Scientist: How does a nanobody grip a surface made largely of small polar residues, acidic side chains and exposed backbone? That is the problem at this site on an anti-sigma factor antagonist from an unclassified Marinomonas.

The target is: MIMQTQYDEKKHALVIQIEGRFDFSCHKAFKDAYSSVESNCKFELDMTKVTYVDSSALGMLLLLRDYAGGDQGEIVLSHCNDAVEKILRIANFDRLFSLH

The starting nanobody is: QVQLVESGGGLVQAGDSLRLSCAASGRTRAVLVFAWFRQAPGKEREFVAAILGYGGTTYYADSVRGRFTISKDNAKNTVNLRMNSLKSEDTAIYYCAASNTYNVLVVRRPEQYDYWGQGTQVTVSS

Predicted complex (target, then binder):
């Protein structure tokens, strides 16, 4: 699993690129990534290279949402493959996150 | 677009303490990680410590863990390295570094860092 993070000044967004399996093994790296900035920006998870998500990944996304301010936060999950997107939509995460 | 200026180096005796400072200016809002590296004569540049911009998570080389403390003052845009119990092996030029990207797997590698200071000399006599 690889996780690379950068701040995009044009978008006013922290972009986190995740590669491989997004599961419990990512929890420390993911928390360190999104807490590298104040929570007053947008968050974009680039899911282009994510092959798998599980229930612990869903929990980690909810923790990010809490960090970002709950309903006030702007979080985008971009470029999910069909299998990952299906899991997210079955869990109703399209109501909590922007799926693009 | 980020400028880094180190200060606080000098000549000290083994067992002494020093505090290095790194003043950051320019587009510092996009900087996600700051680090200190050091280079002794005839050796490769060596990771010392790193700190994430806002959350404050820190990383240390094993050779300095417990003796050195990295910290960041977000209001002043300064990164500090407090060096206690200095040894002659700590003699080096110390460089401040910064990056607009963060990846935990490579945070200890100099290639990860986009911006570098000019360095400040620390000399520890026995």
């Amino acid at each position: 699993m690889i996780m690379q993070t950068q701040y995009d000044e044009k978008k006013h967004a922290l972009v986190i690129q995740i590669e491989g399996r997004f599961d419990f093994s990512c929890h420390k790296a993911f928390k360190d990534a999104y807490s590298s900035v104040e929570s007053n920006c947008k968050f974009e998870l680039d899911m282009t290279k994510v092959t798998y998500v599980d229930s612990s990944a869903l929990g980690m996304l909810l923790l990010l949402r809490d960090y970002a301010g709950g309903d006030q936060g702007e979080i985008v999950l971009s470029h999910c493959n069909d299998a990952v997107e299906k899991i997210l939509r079955i869990a109703n995460f399209d109501r909590l996150f922007s799926l693009h | 677009q980020v400028q880094l200026v180190e200060s606080g180096g000098g000549l000290v005796q083994a067992g002494d303490s020093l505090r290095l400072s790194c003043a950051a200016s320019g587009r510092t809002r996009a900087v996600l990680v700051f680090a200190w590296f050091r280079q002794a004569p005839g050796k490769e540049r060596e990771f010392v410590a790193a700190i994430l911009g806002y959350g404050g998570t820190t990383y240390y080389a094993d050779s300095v863990r417990g003796r050195f403390t990295i910290s960041k003052d977000n209001a002043k845009n300064t990164v500090n390295l407090r060096m206690n119990s200095l040894k002659s092996e700590d003699t080096a030029i110390y460089y401040c570094a910064a990056s607009n990207t963060y990846n935990v797997l490579v945070v200890r590698r100099p290639e990860q860092y986009d911006y570098w200071g000019q360095g400040t000399q620390v000399t520890v006599s026995s």

Colleague: All structures and outcomes here are computed rather than measured, so real binding may differ. Numbering runs sequentially along each chain, without an antibody scheme.

Initially, CDR1 sets L32 against target T5, Q6 and L14. CDR2 makes backbone hydrogen bonds to target S35 and S36, while in CDR3, Y102 pairs its backbone with that of target strand residue T5.

Scientist: What comes of S to R at position 99, Y to F at position 102 and N to S at position 103, all in the binder's CDR3?

Colleague: Predicted binding is much weaker, so the starting design remains the incumbent. Y102 and N103 normally meet target T5, A33 and Q4, but this design has no reliable placement from which to trace the loss.

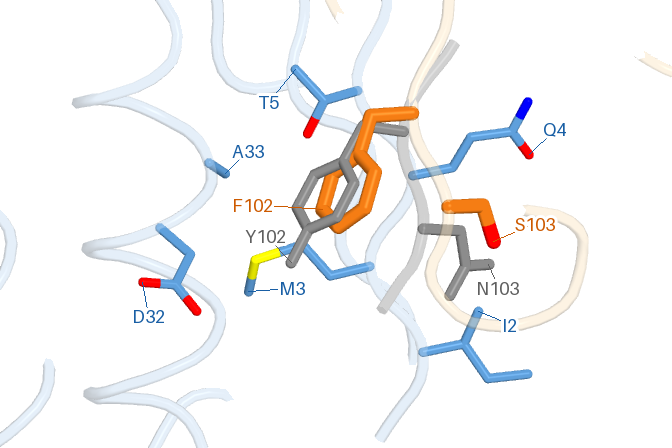
Y to F at position 102 and N to S at position 103 near target Q4, T5 and A33, with old side chains gray, new ones orange and target residues blue. Only one of the repeated predictions is pictured each time, with dashes for its possible hydrogen bonds; the text counts only contacts that most of the models share.

Scientist: And Y to F at position 54 with T to I at position 101?

Colleague: That design far outperforms the start in silico and becomes the incumbent. F54, in CDR2, sheds a hydroxyl but keeps the backbone bond to target S36. In CDR3, I101 rests against target Q4 and Q6, which threonine only grazes. Isoleucine may cover the glutamines' methylene groups better, though either replacement could be responsible.

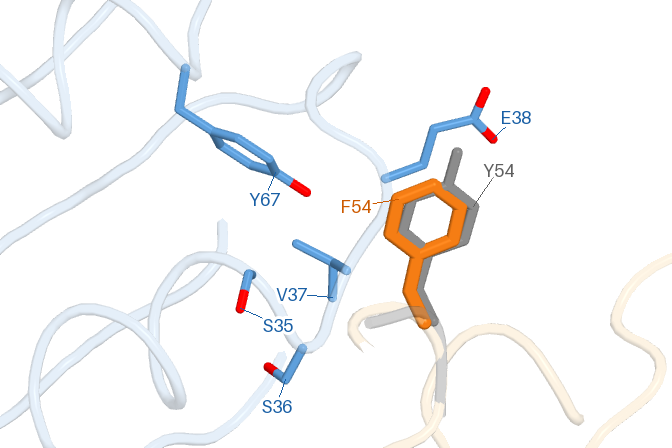
Y to F at position 54 beside target S36, V37 and E38.

Scientist: What about I to F at position 101 and Y to S at position 102?

Colleague: It underperforms badly in silico, with no dependable bound arrangement. Serine lacks the ring that lies against target T5, D32 and A33, and phenylalanine may fit poorly beside the target's glutamines.

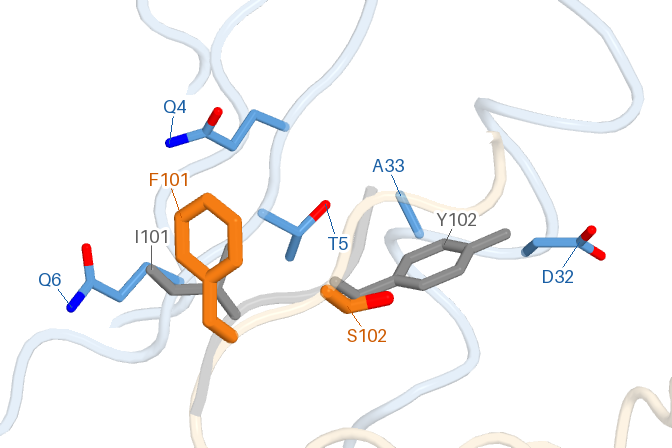
I to F at position 101 and Y to S at position 102 near target Q4, T5 and Q6.

Scientist: Take L to T at position 32, I to K at position 101 and L to I at position 105.

Colleague: Predicted binding is far weaker. T32 meets target S36 instead of T5, Q6 and L14, K101 keeps target Q6 but loses Q4, and I105 gives up a faint touch on target I2. New hydrogen bonds elsewhere apparently cannot offset the lost nonpolar contact.

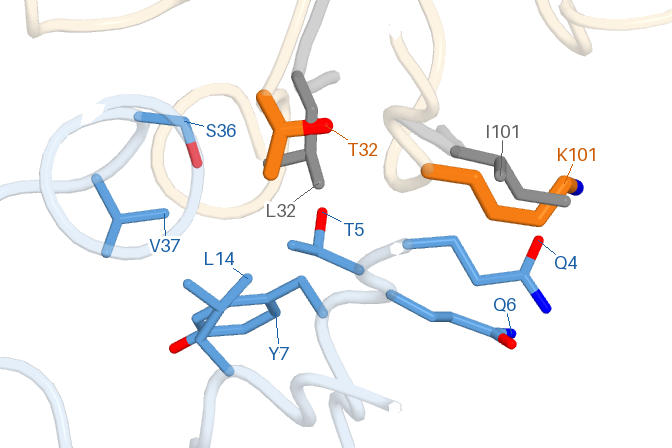
L to T at position 32 and I to K at position 101 near target Q6, L14 and S36.

Scientist: How about F to L at position 54 with I to T at position 101?

Colleague: This underperforms the incumbent in silico. L54 still reaches target V37 and E38, but CDR2's backbone bonds to target S35 and S36 disappear, and T101 merely skims the target strand. Either loss could matter.

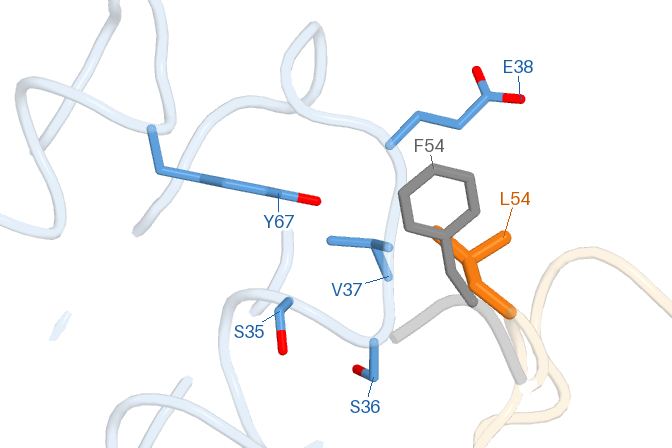
F to L at position 54 beside target S35 through E38.

Scientist: Suppose we have L to I at position 32, L to I at position 52 and I to T at position 101.

Colleague: Expected binding is much weaker, and the placement is uncertain. In the incumbent, L32 lies against the target's strands and L52 against its helical D32. Isoleucine branches closer to the backbone and may fit differently, but the design also surrenders I101.

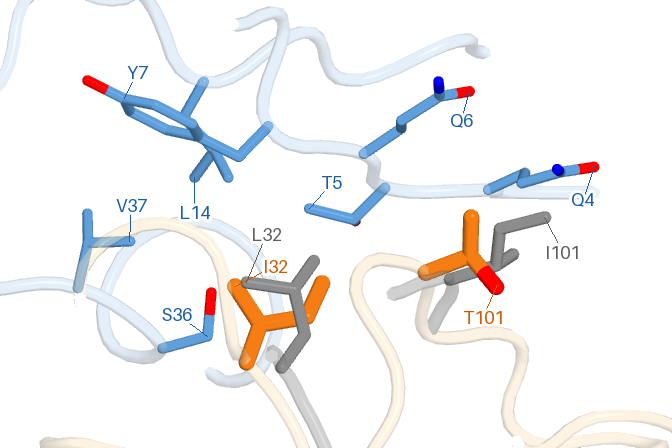
L to I at position 32 and I to T at position 101 near target Q4, Q6 and L14.

Scientist: And L to P at position 32, F to L at position 54 and Y to F at position 102?

Colleague: In silico it underperforms by a wide margin, leaving no trustworthy complex. Three contacting residues change together. Proline removes a backbone hydrogen-bond donor and phenylalanine removes a hydroxyl, but their effects cannot be separated.

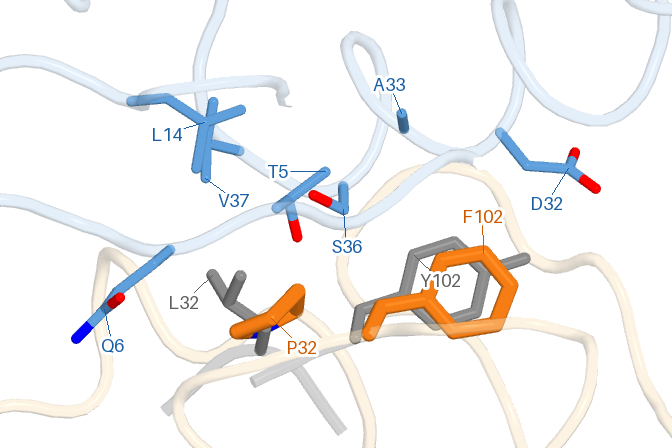
L to P at position 32 and Y to F at position 102 near target T5, L14 and A33.

Scientist: What follows from R to I at position 29, Y to E at position 59 and Y to S at position 102?

Colleague: Much weaker predicted binding, without a settled pose. Isoleucine cannot reproduce arginine's side-chain hydrogen bonding near target Y7, glutamate may repel target D32, and the ring of binder Y102 is gone.

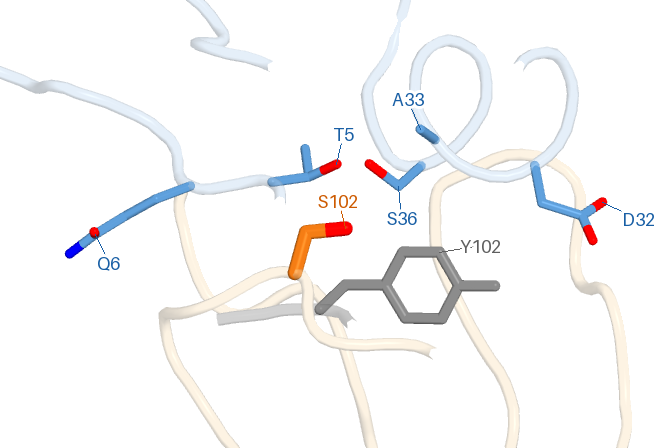
Y to S at position 102, overlaid on the incumbent's pose, near target T5, D32 and A33.

Scientist: Consider F to W at position 54 and N to A at position 100.

Colleague: Modelled binding is weaker. W54 keeps the backbone bond to target S36, and position 100 stays marginal. Binder A30 loses contact with target E9, but the contacts offer no clear explanation.

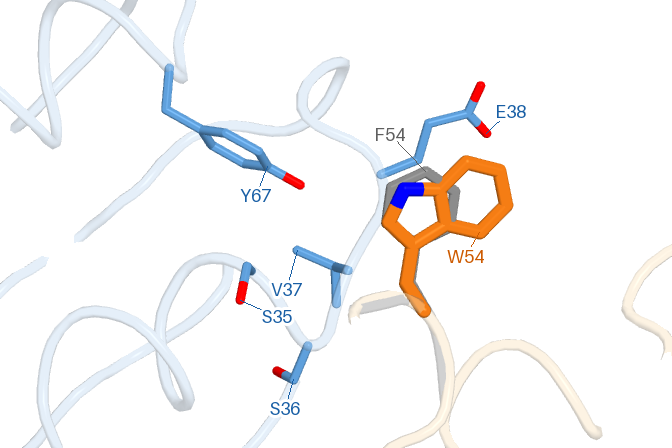
F to W at position 54 beside target S36, V37 and E38.

Scientist: What of F to Y at position 54 with N to S at position 103?

Colleague: The pair underperforms in silico. Y54 retains the backbone bond, while S103 touches target Q4 without asparagine's hydrogen bond. Serine may be too short, although the restored tyrosine hydroxyl could also contribute.

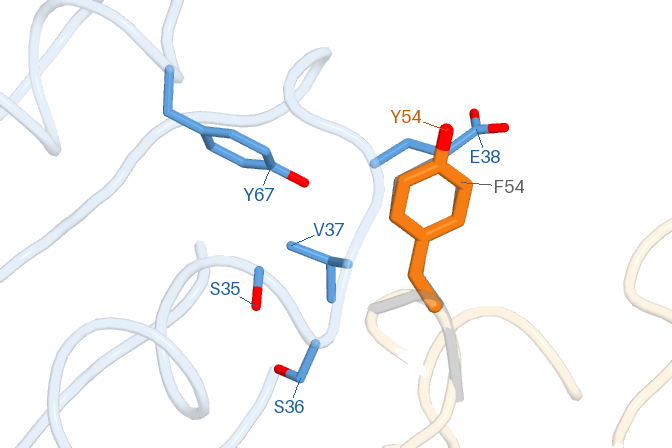
F to Y at position 54 beside target S36, V37 and E38.

Scientist: And F to Y at position 54 with T to G at position 57?

Colleague: Predicted binding is again weaker. T57 both touches and hydrogen-bonds to target D32, whereas glycine does neither. Binder Y59 picks up a bond to that aspartate, seemingly without making up for the two replacements.

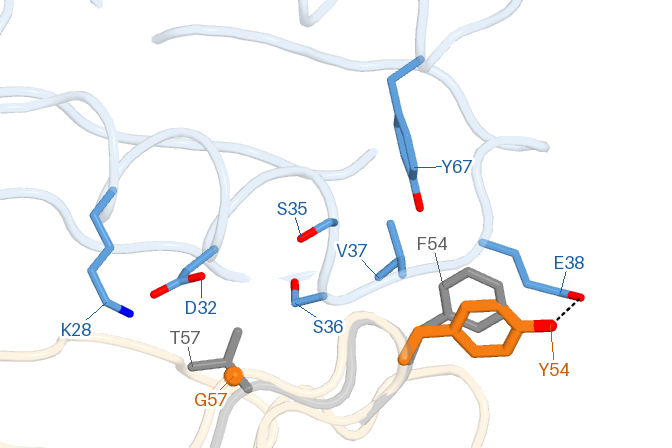
F to Y at position 54 and T to G at position 57 near target D32 and S36.

Scientist: How do T to R at position 57, I to Q at position 101 and Y to S at position 102 fare?

Colleague: They underperform heavily in silico, and no convincing pose emerges. Arginine could in principle pair with target D32, but the design sacrifices two side chains that cover the target strand from Q4 to Q6.

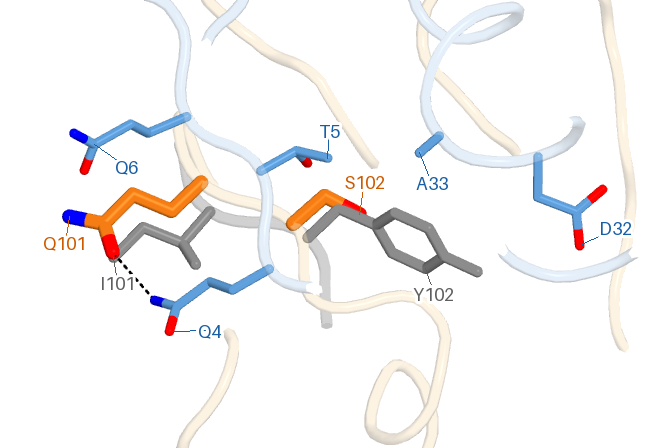
I to Q at position 101 and Y to S at position 102 near target Q4, T5 and Q6.

Scientist: What about A to G at position 30, F to G at position 54 and V to P at position 104?

Colleague: Predicted binding is stronger, making this the incumbent. G54 keeps the backbone bond to target S36 without any ring, and binder L32 gains target S36 and V37. G30 makes less contact than alanine, P104 just brushes target M3, and G55 loses its bond to target S35. Perhaps the glycines let the loops resettle while proline stiffens CDR3.

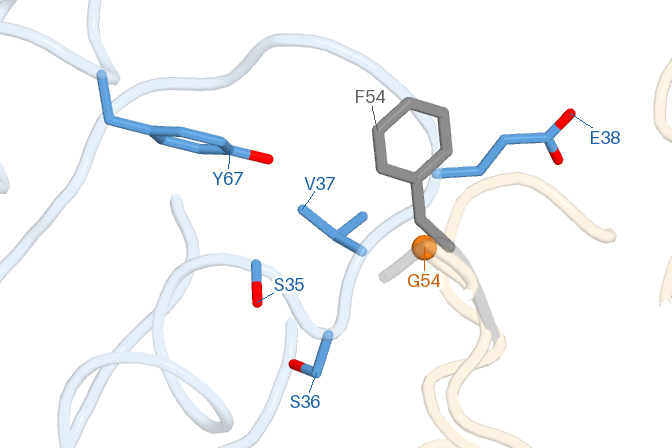
F to G at position 54 beside target S35 through E38.

Scientist: Then G to W at position 53 with S to A at position 99?

Colleague: Computed binding is far weaker. G53's backbone bond to target S36 gives way to a glancing touch from tryptophan, and binder L32 loses target V37. Position 99 has no lasting target contact either way, so any effect there is presumably indirect.

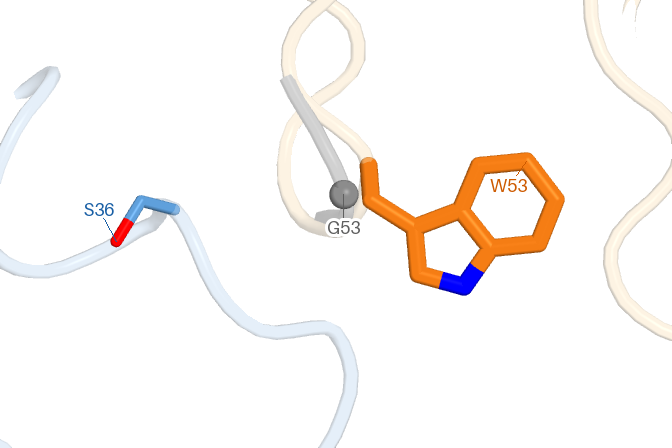
G to W at position 53 beside target S36.

Scientist: And V to T at position 31, G to W at position 53 and Q to A at position 112?

Colleague: This design outperforms the incumbent in silico and takes its place. Here W53 lies against target E38 and hydrogen-bonds to it, plausibly through its indole NH, while G55 regains target S35. Neither T31 nor A112 holds the target. The same tryptophan thus appears in opposite outcomes, suggesting that its accompanying replacements matter.

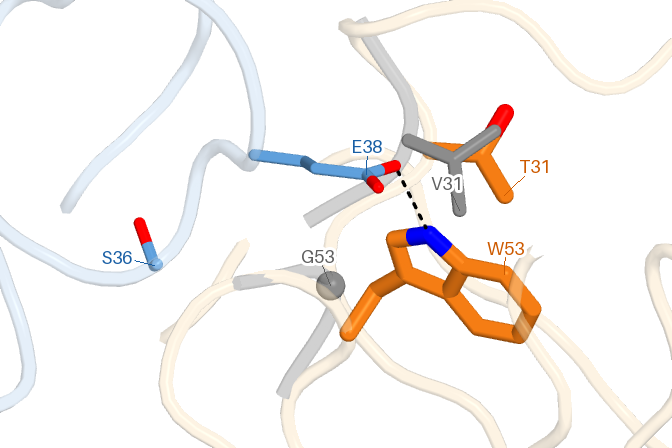
G to W at position 53 and V to T at position 31 near target S36 and E38.

Scientist: What happens with G to K at position 30 and G to S at position 54?

Colleague: Predicted binding becomes much weaker. Yet K30 gains a salt bridge to target E9, and S54 trades the backbone bond with target S36 for bonds to target S35, V37 and E38. Binder L32 loses target V37, so the added side chains may disturb how the loops sit.

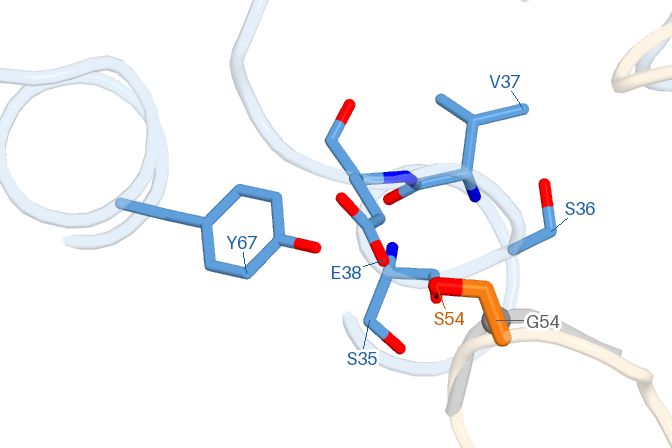
G to S at position 54 beside target S35 through E38.

Scientist: Take R to P at position 29, Y to A at position 59 and N to M at position 103.

Colleague: That greatly underperforms in silico. Proline forfeits R29's hydrogen bonds to target Y7 and the backbone of target N40. M103 touches target Q4 without bonding, and A59 loses a faint contact with target D32. The missing hydrogen bonds are a plausible cause.

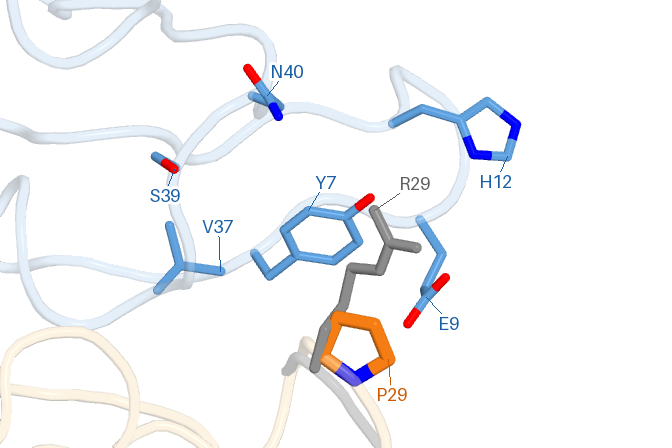
R to P at position 29 near target Y7, V37 and N40.

Scientist: And T to Y at position 28, G to I at position 30 and Y to K at position 59?

Colleague: Far weaker binding is predicted. Y28 finds no steady partner, I30 leans on target Y7 and E9, and K59 pairs with target D32 but approaches the like-charged target K28. Binder R29, L32 and Y102 each lose a packing contact, so displacement or repulsion may outweigh the gains.

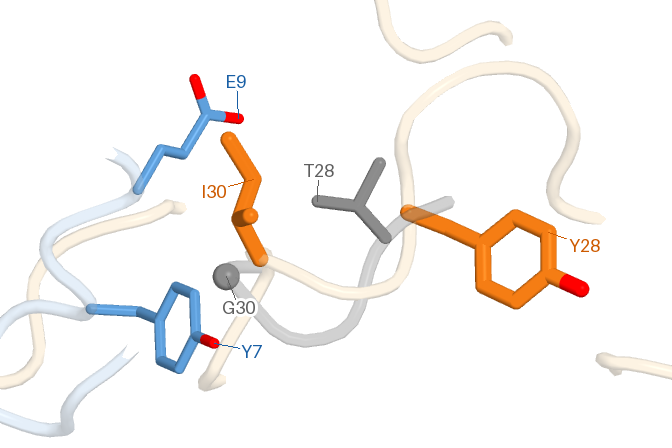
T to Y at position 28 and G to I at position 30 near target Y7 and E9.

Scientist: Which design is best overall?

Colleague: The incumbent, which far outperforms the start in silico and has a confidently modelled interface. It carries G30, T31, W53, G54, I101, P104 and A112.

Its sequence is: QVQLVESGGGLVQAGDSLRLSCAASGRTRGTLVFAWFRQAPGKEREFVAAILWGGGTTYYADSVRGRFTISKDNAKNTVNLRMNSLKSEDTAIYYCAASNIYNPLVVRRPEAYDYWGQGTQVTVSS

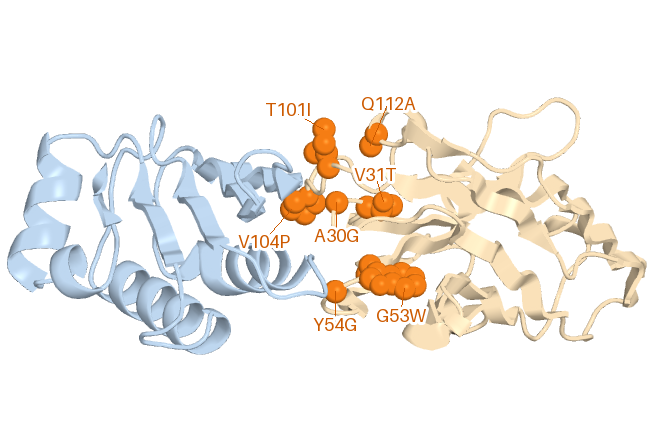
The final complex, with the target pale blue, the binder pale orange and side chains that differ from the start as orange spheres.

Scientist: So what does this target want from a binder?

Colleague: The predictions favor backbone pairing supported by close side-chain fit. Along target Q4 to Q6, that means nonpolar I101, tyrosine at 102 and a hydrogen-bonding amide at 103. CDR1 supplies leucine at 32 for target T5, L14 and V37, and arginine at 29 for target Y7 and N40. In CDR2, glycines at 54 and 55 bond to the target helix's backbone, while L52 and T57 cover target D32. Binder W53, in a suitable setting, joins R27 and framework N74 around target E38.

Because replacements always come in groups, these preferences are inferences. Still, the predictions argue against replacing binder L32 or Y102, making position 101 polar, or enlarging the glycines at 30 and 54, even when that adds a salt bridge or hydrogen bonds.